# Redesigning a minibinder against a four helix bundle protein

Target, a four helix bundle protein: MTKTERTKFIDTLEVWVKECESFYKAFKKDFSKRPDAVEELIYRCLQVVAISEYLYSAQFIDVKKYLEIADRLEKIGVTKSQRNYFAEKINKIK

Starting minibinder: MARKILEELYELYEEYKEALSKNELDEAAILFIEQNRKAFKLRRVLRSDPNATKEDRKELRDISDKFIFAMIEYFKKNPKDILKLLQKLFRFV

All structures and binding outcomes here are computed predictions, not measurements.

## 1. I68T

The I68T candidate comes out behind in the prediction. In helix 3 of the binder, Ile68 rests against the target's Gln47, whereas threonine only grazes Gln47 and Ala50. The smaller, more polar side chain probably fills this space less well. The start remains the working design.

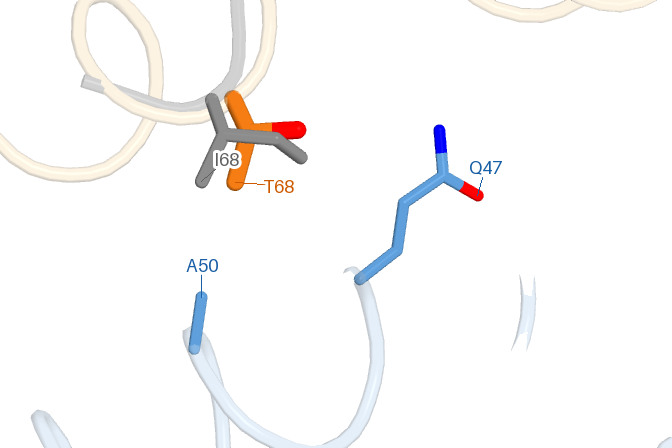
I68T near target Gln47 and Ala50, with the old side chain gray, the new one orange and target residues blue. These views use one predicted model apiece and draw its polar contacts as dashes; a bond that most other predictions lack is treated as absent in the text.

## 2. I82M

I82M, in helix 4, ranks worse and is dropped. Methionine keeps isoleucine's contacts with target Phe9 and Phe60 and also reaches Tyr54 and Leu55. However, binder Arg43 loses its salt bridge to target Glu40, and binder Ser64 its backbone hydrogen bond to target Tyr43. These distant losses may outweigh the local gain.

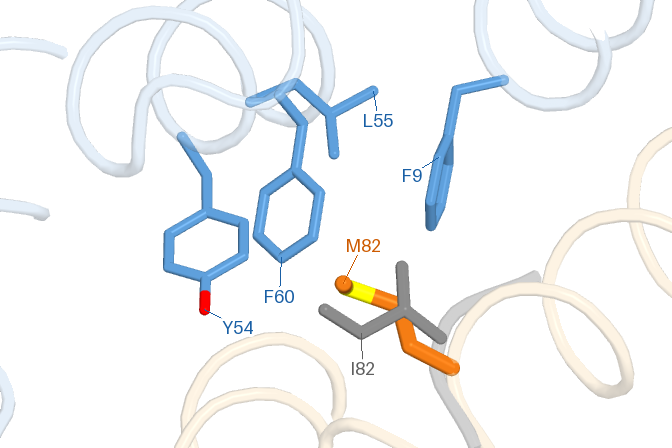
I82M with target Phe9, Tyr54, Leu55 and Phe60.

## 3. F40W

Swapping in F40W leaves the ranking about level. Phe40, in binder helix 2, lies against target Glu40. Tryptophan does too, while also touching target Phe23 and hydrogen bonding to Asp36. The larger ring seems to fit without clear benefit, so Phe40 stays.

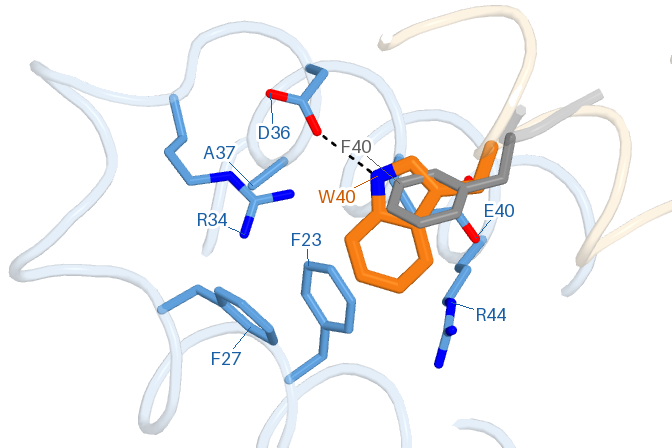
F40W with target residues including Phe23, Asp36 and Glu40.

## 4. S64Y

With S64Y, the model finds binding less likely. Ser64 in helix 3 sits against target Tyr43. Tyrosine extends to target Leu46 and Gln47 and hydrogen bonds to the backbone of Tyr43 and Gln47. Yet binder Arg43 loses its salt bridge and binder Leu86 leaves target Trp16, suggesting that the bulky ring shifts the fit. Ser64 stays.

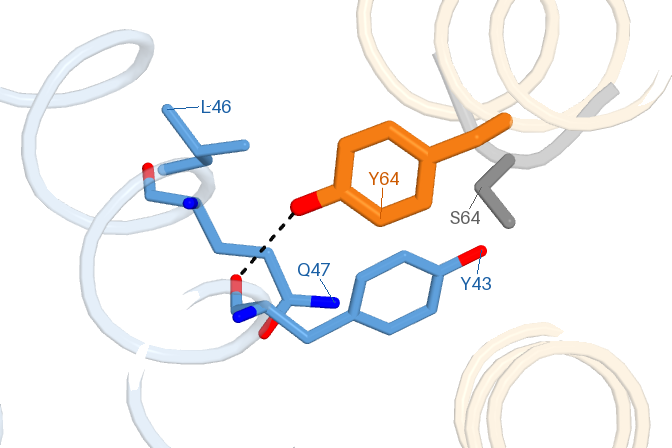
S64Y with target Tyr43, Leu46 and Gln47.

## 5. K76L

K76L falls behind in the prediction and is discarded. Lys76 in helix 3 lies along target Tyr54 and Ile93 and hydrogen bonds to the backbone of target Ile90 and Ile93. Leucine touches target Tyr54 and Lys94 but has no amino group to make those bonds, a likely reason for the drop.

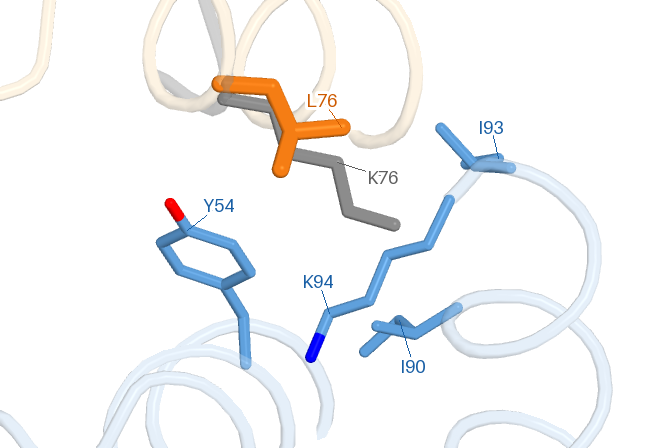
K76L with target Tyr54, Ile90, Ile93 and Lys94.

## 6. F90K

The F90K candidate ranks better and becomes the working design. In the binder's C-terminal loop, Phe90 touches target Val15 and Trp16, while lysine keeps only Val15. The contacts do not explain the gain.

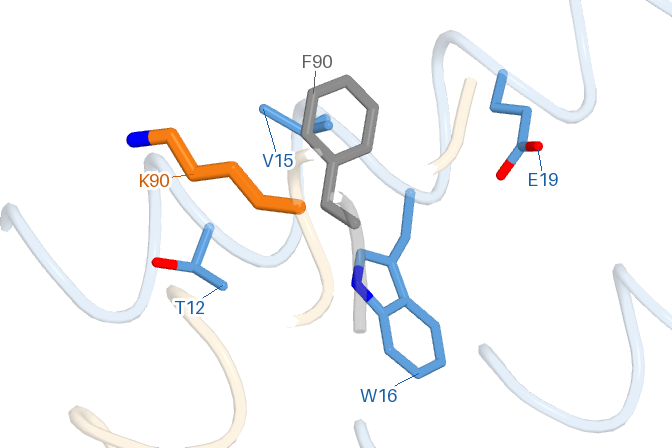
F90K with target Thr12, Val15, Trp16 and Glu19.

## 7. R61F

R61F makes little difference to the prediction and is not kept. Arg61 in helix 3 has no lasting partner, whereas phenylalanine meets target Tyr85. Binder Asp65 gains a salt bridge to target Lys89, but binder Ser64 and Lys76 each lose hydrogen bonding, so the effects may cancel.

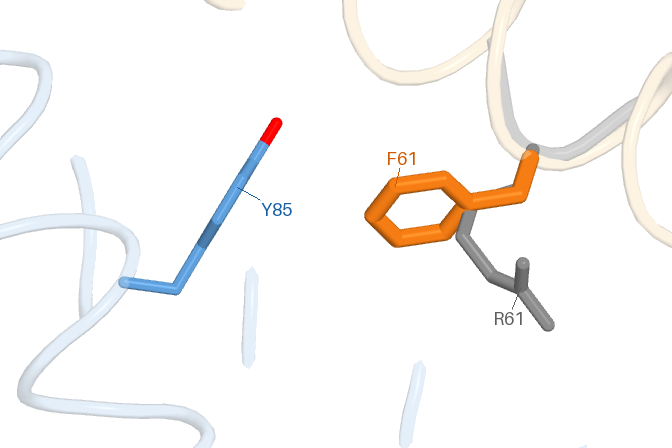
R61F beside target Tyr85.

## 8. R91I

R91I comes out far ahead in the prediction. Arg91, in the binder's C-terminal loop, makes no consistent contact. Isoleucine nestles against target Trp16, Arg44 and Val48 and forms a backbone hydrogen bond to that arginine. Binder Asn36 and Asp65 also gain backbone hydrogen bonds, to target Arg44 and Tyr43 respectively.

A branched hydrophobic side chain plausibly anchors the loop here, where a positive charge would be unwelcome beside the target's arginine. The working design now carries F90K+R91I.

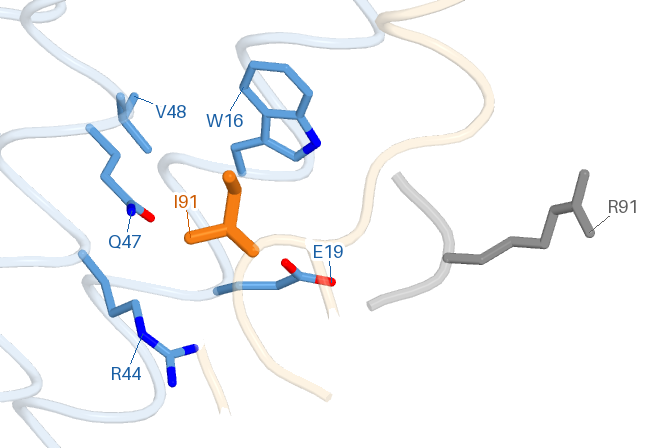
R91I with target Trp16, Arg44 and Val48, with the old binder laid onto the new pose.

## 9. R61F

On this working design, R61F ranks worse and is left out. Binder Arg61 now touches target Tyr43, and phenylalanine trades that for Tyr85. Binder Asn36 loses its hold on target Arg44, and binder Arg43 its salt bridge. The swap that was neutral earlier may now have more to disturb.

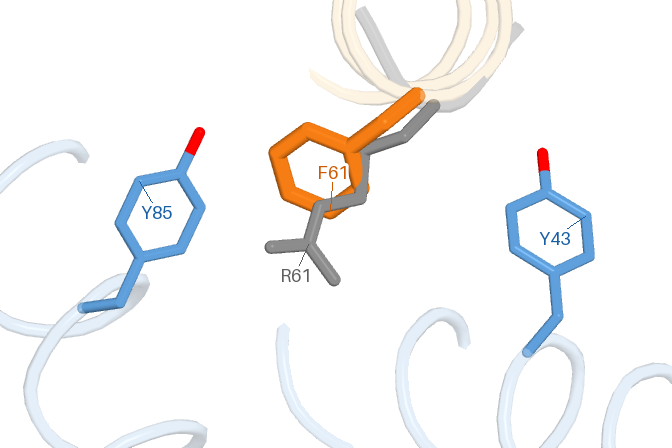
R61F with target Tyr43 and Tyr85.

## 10. I91P

By the model, I91P is less likely to bind. Proline merely brushes target Glu19, giving up isoleucine's contacts with Trp16, Arg44 and Val48 and its backbone hydrogen bond. Its short, rigid ring probably cannot seat the loop in the same way. Ile91 stays.

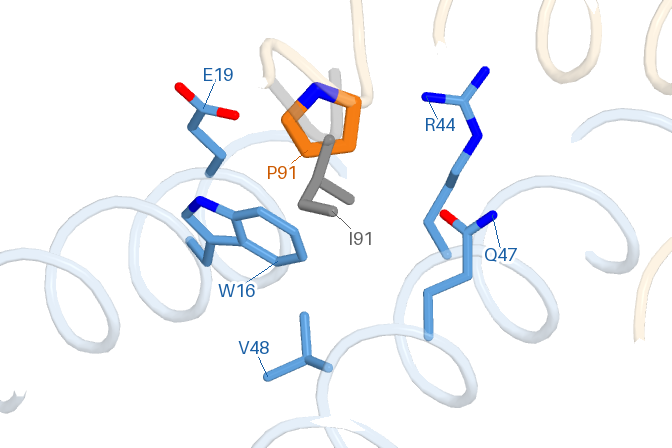
I91P with target Trp16, Glu19, Arg44 and Val48.

## 11. F32M+I68E+I82P

The F32M+I68E+I82P candidate ranks far worse and is dropped. Binder Phe32 and Ile68 normally meet target Gln47, and binder Ile82 meets target Phe9 and Phe60. The model cannot place the variant reliably, so its contacts are unknown. A charge at the interface or a proline in helix 4 could be disruptive, but no single swap can be blamed.

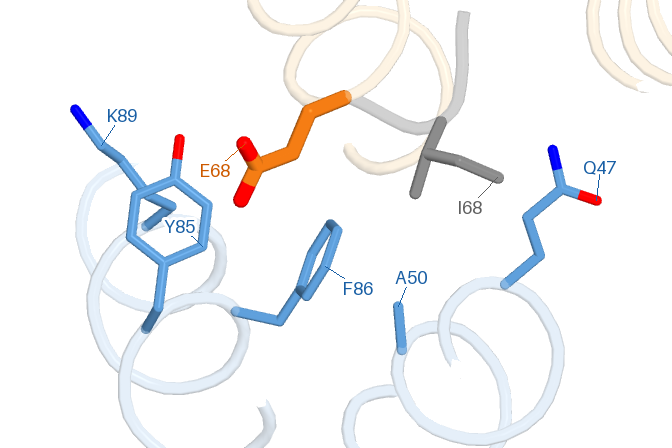
I68E near target Gln47, Ala50 and Phe86, with the variant laid onto the earlier design's pose.

## 12. F92E

F92E lands far behind in the prediction. Phe92, in the binder's C-terminal loop, sits among target Glu19, Cys20, Phe23, Leu41 and Arg44. Glutamate only skims Glu19, which shares its charge. This partly hydrophobic pocket appears to suit an aromatic ring, and Phe92 stays.

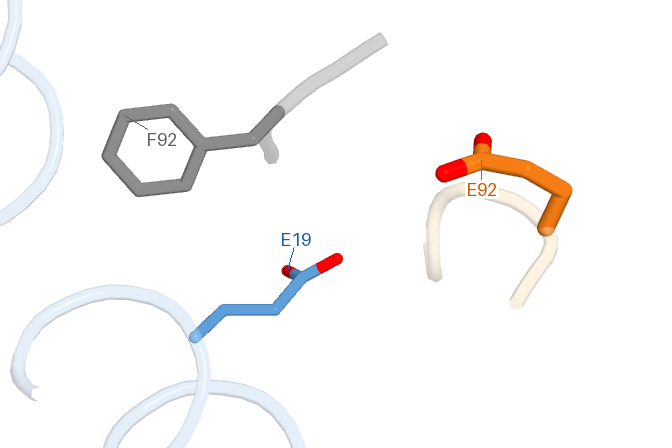
F92E near target Glu19, with the old binder laid onto the new pose.

## 13. N36M

The model rates N36M far less likely to bind. Asn36 in helix 2 lies against target Arg44, makes a backbone hydrogen bond to it, and hydrogen bonds to target Gln47. Methionine hardly reaches either, and binder Asp65 loses its bonds to target Tyr43. A compact polar side chain seems to fit better, so Asn36 stays.

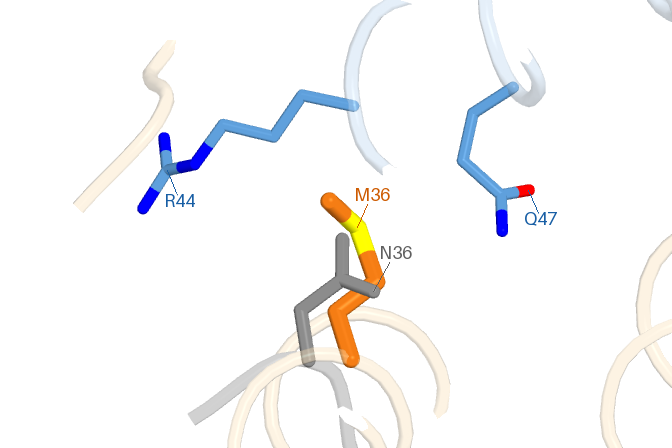
N36M with target Arg44 and Gln47.

## 14. V93P

V93P ranks about the same and is not adopted. Valine and proline alike make only glancing contact with target Arg44, suggesting that the binder's last residue contributes little.

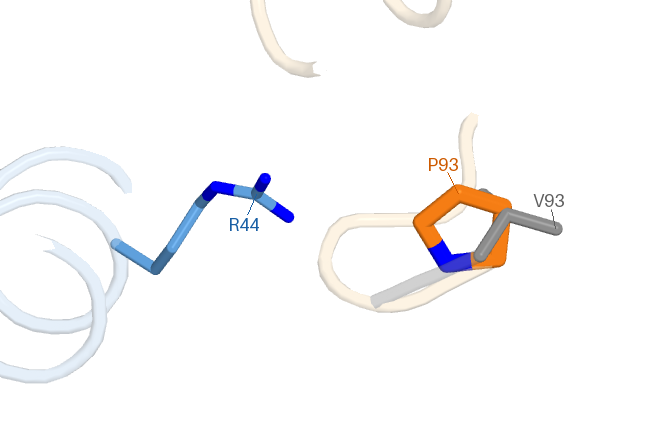
V93P near target Arg44.

## 15. R43M+L86A+F92K

Together, R43M+L86A+F92K come out far behind in the prediction. In helix 2, Met43 touches target Glu39, Glu40 and Tyr43 but cannot form arginine's salt bridge. In helix 4, Ala86 keeps target Phe9 and Trp16 but loses Leu55. Binder Lys92 gives up the pocket, making only a backbone hydrogen bond to target Arg44. That echoes F92E, although the three effects cannot be separated. None is kept.

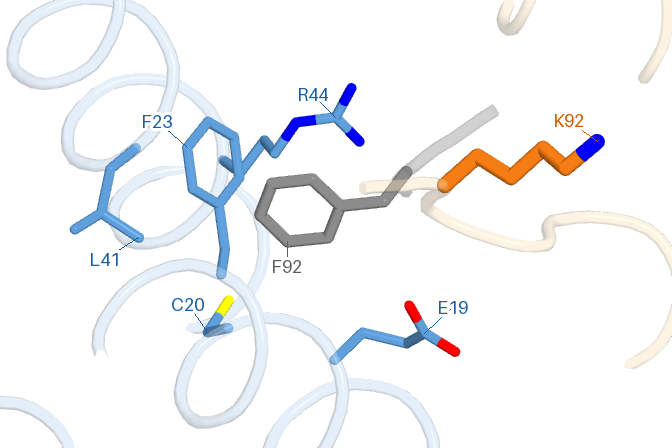
F92K with target Glu19, Cys20, Phe23, Leu41 and Arg44.

## 16. K76L

Applied to the current working design, K76L ranks far worse. Leucine touches target Tyr54, Ile93 and Lys94 but again forfeits the hydrogen bonds to the target's backbone. Binder Arg43 also loses its salt bridge again. Hydrophobic contact apparently cannot replace lysine's polar tip, and Lys76 stays.

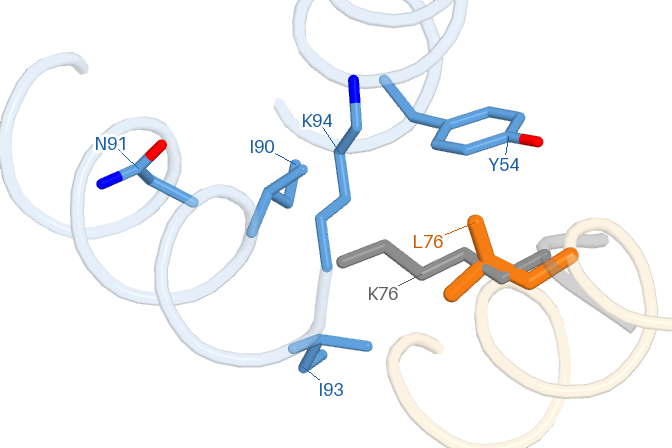
K76L with target Tyr54, Ile90, Ile93 and Lys94.

## 17. N36Q

N36Q is far less likely to bind, by the model, and is rejected. Glutamine still touches target Arg44 and hydrogen bonds to Gln47, but the backbone bond to Arg44 disappears. Binder Leu86 and Leu89 also lose contact with target Leu55 and Trp16 respectively. Considered alongside N36M, this suggests that length matters as well as polarity.

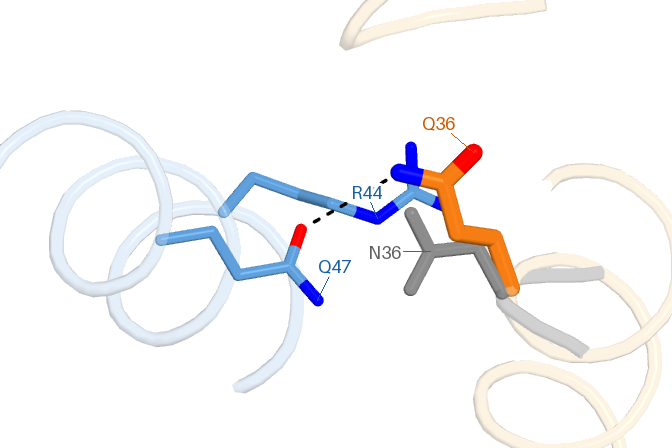
N36Q with target Arg44 and Gln47.

## 18. F32L

The prediction puts F32L far behind. Phe32 in helix 2 leans on target Gln47, while leucine finds no regular partner. Binder Asp65 loses its bonds to target Tyr43, and binder Arg47 comes close to the like-charged target Arg34. The ring may help set the binder's position, and it stays.

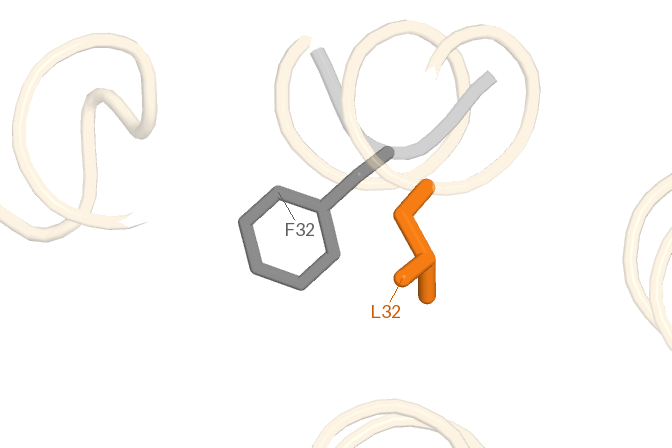
F32L, with the old binder laid onto the new pose and no target residue close enough to draw.

## 19. S64Q+D65N+I68L

The S64Q+D65N+I68L candidate, with every swap in helix 3, ranks better. Gln64 keeps serine's contact with target Tyr43 and adds a backbone hydrogen bond. Asn65 retains aspartate's bonds to Tyr43 and contact with target Phe86, but loses the bond to target Tyr85. Leu68 trades target Gln47 for Ile51 and Phe86, and binder Ile72 also reaches Ile51.

Closer hydrophobic packing may help, but no swap can be credited alone. All three enter the working design.

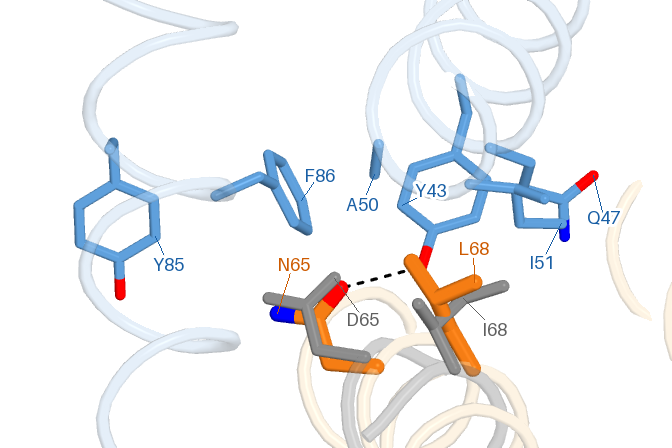
D65N and I68L with target Tyr43, Gln47, Ile51, Tyr85 and Phe86.

## What this target wants from a binder

The best design overall carries S64Q+D65N+I68L+F90K+R91I. It ranks far better than the start, and its interface is predicted with confidence.

Final sequence: MARKILEELYELYEEYKEALSKNELDEAAILFIEQNRKAFKLRRVLRSDPNATKEDRKELRDIQNKFLFAMIEYFKKNPKDILKLLQKLKIFV

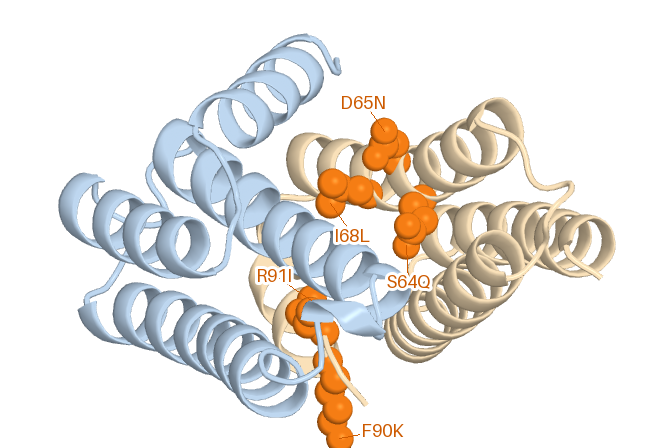
The final complex, with the target pale blue, the binder pale orange and side chains that differ from the start as orange spheres.

In the binder's C-terminal loop, the predictions favor a branched hydrophobic residue at 91, against target Trp16, Arg44 and Val48, and an aromatic ring at 92, beside target Cys20 and Phe23. Lysine is preferred to phenylalanine at 90, for unclear reasons.

In helix 2, they favor Phe32 and the short amide of Asn36, both facing target Gln47. Binder Arg43 pairs with target Glu40, a salt bridge missing from many lower-ranked candidates, though never tested by a lone swap.

In helix 3, they favor Lys76 for bonding to the target's backbone, and the combination of amides at 64 and 65, facing target Tyr43, with leucine at 68. Binder Phe69, Ile72 and Phe75, unchanged throughout, cover a hydrophobic surface that includes target Tyr54, Phe86 and Ile93. In helix 4, Ile82, Leu83 and Leu86 gather around target Phe9.

The predictions argue against charge at binder position 92, proline at 91, longer side chains at 36, leucine at 32 or 76, and threonine at 68. Extra bulk, as in Tyr64 or Met82, is also disfavored when its new contacts come at the expense of established ones elsewhere.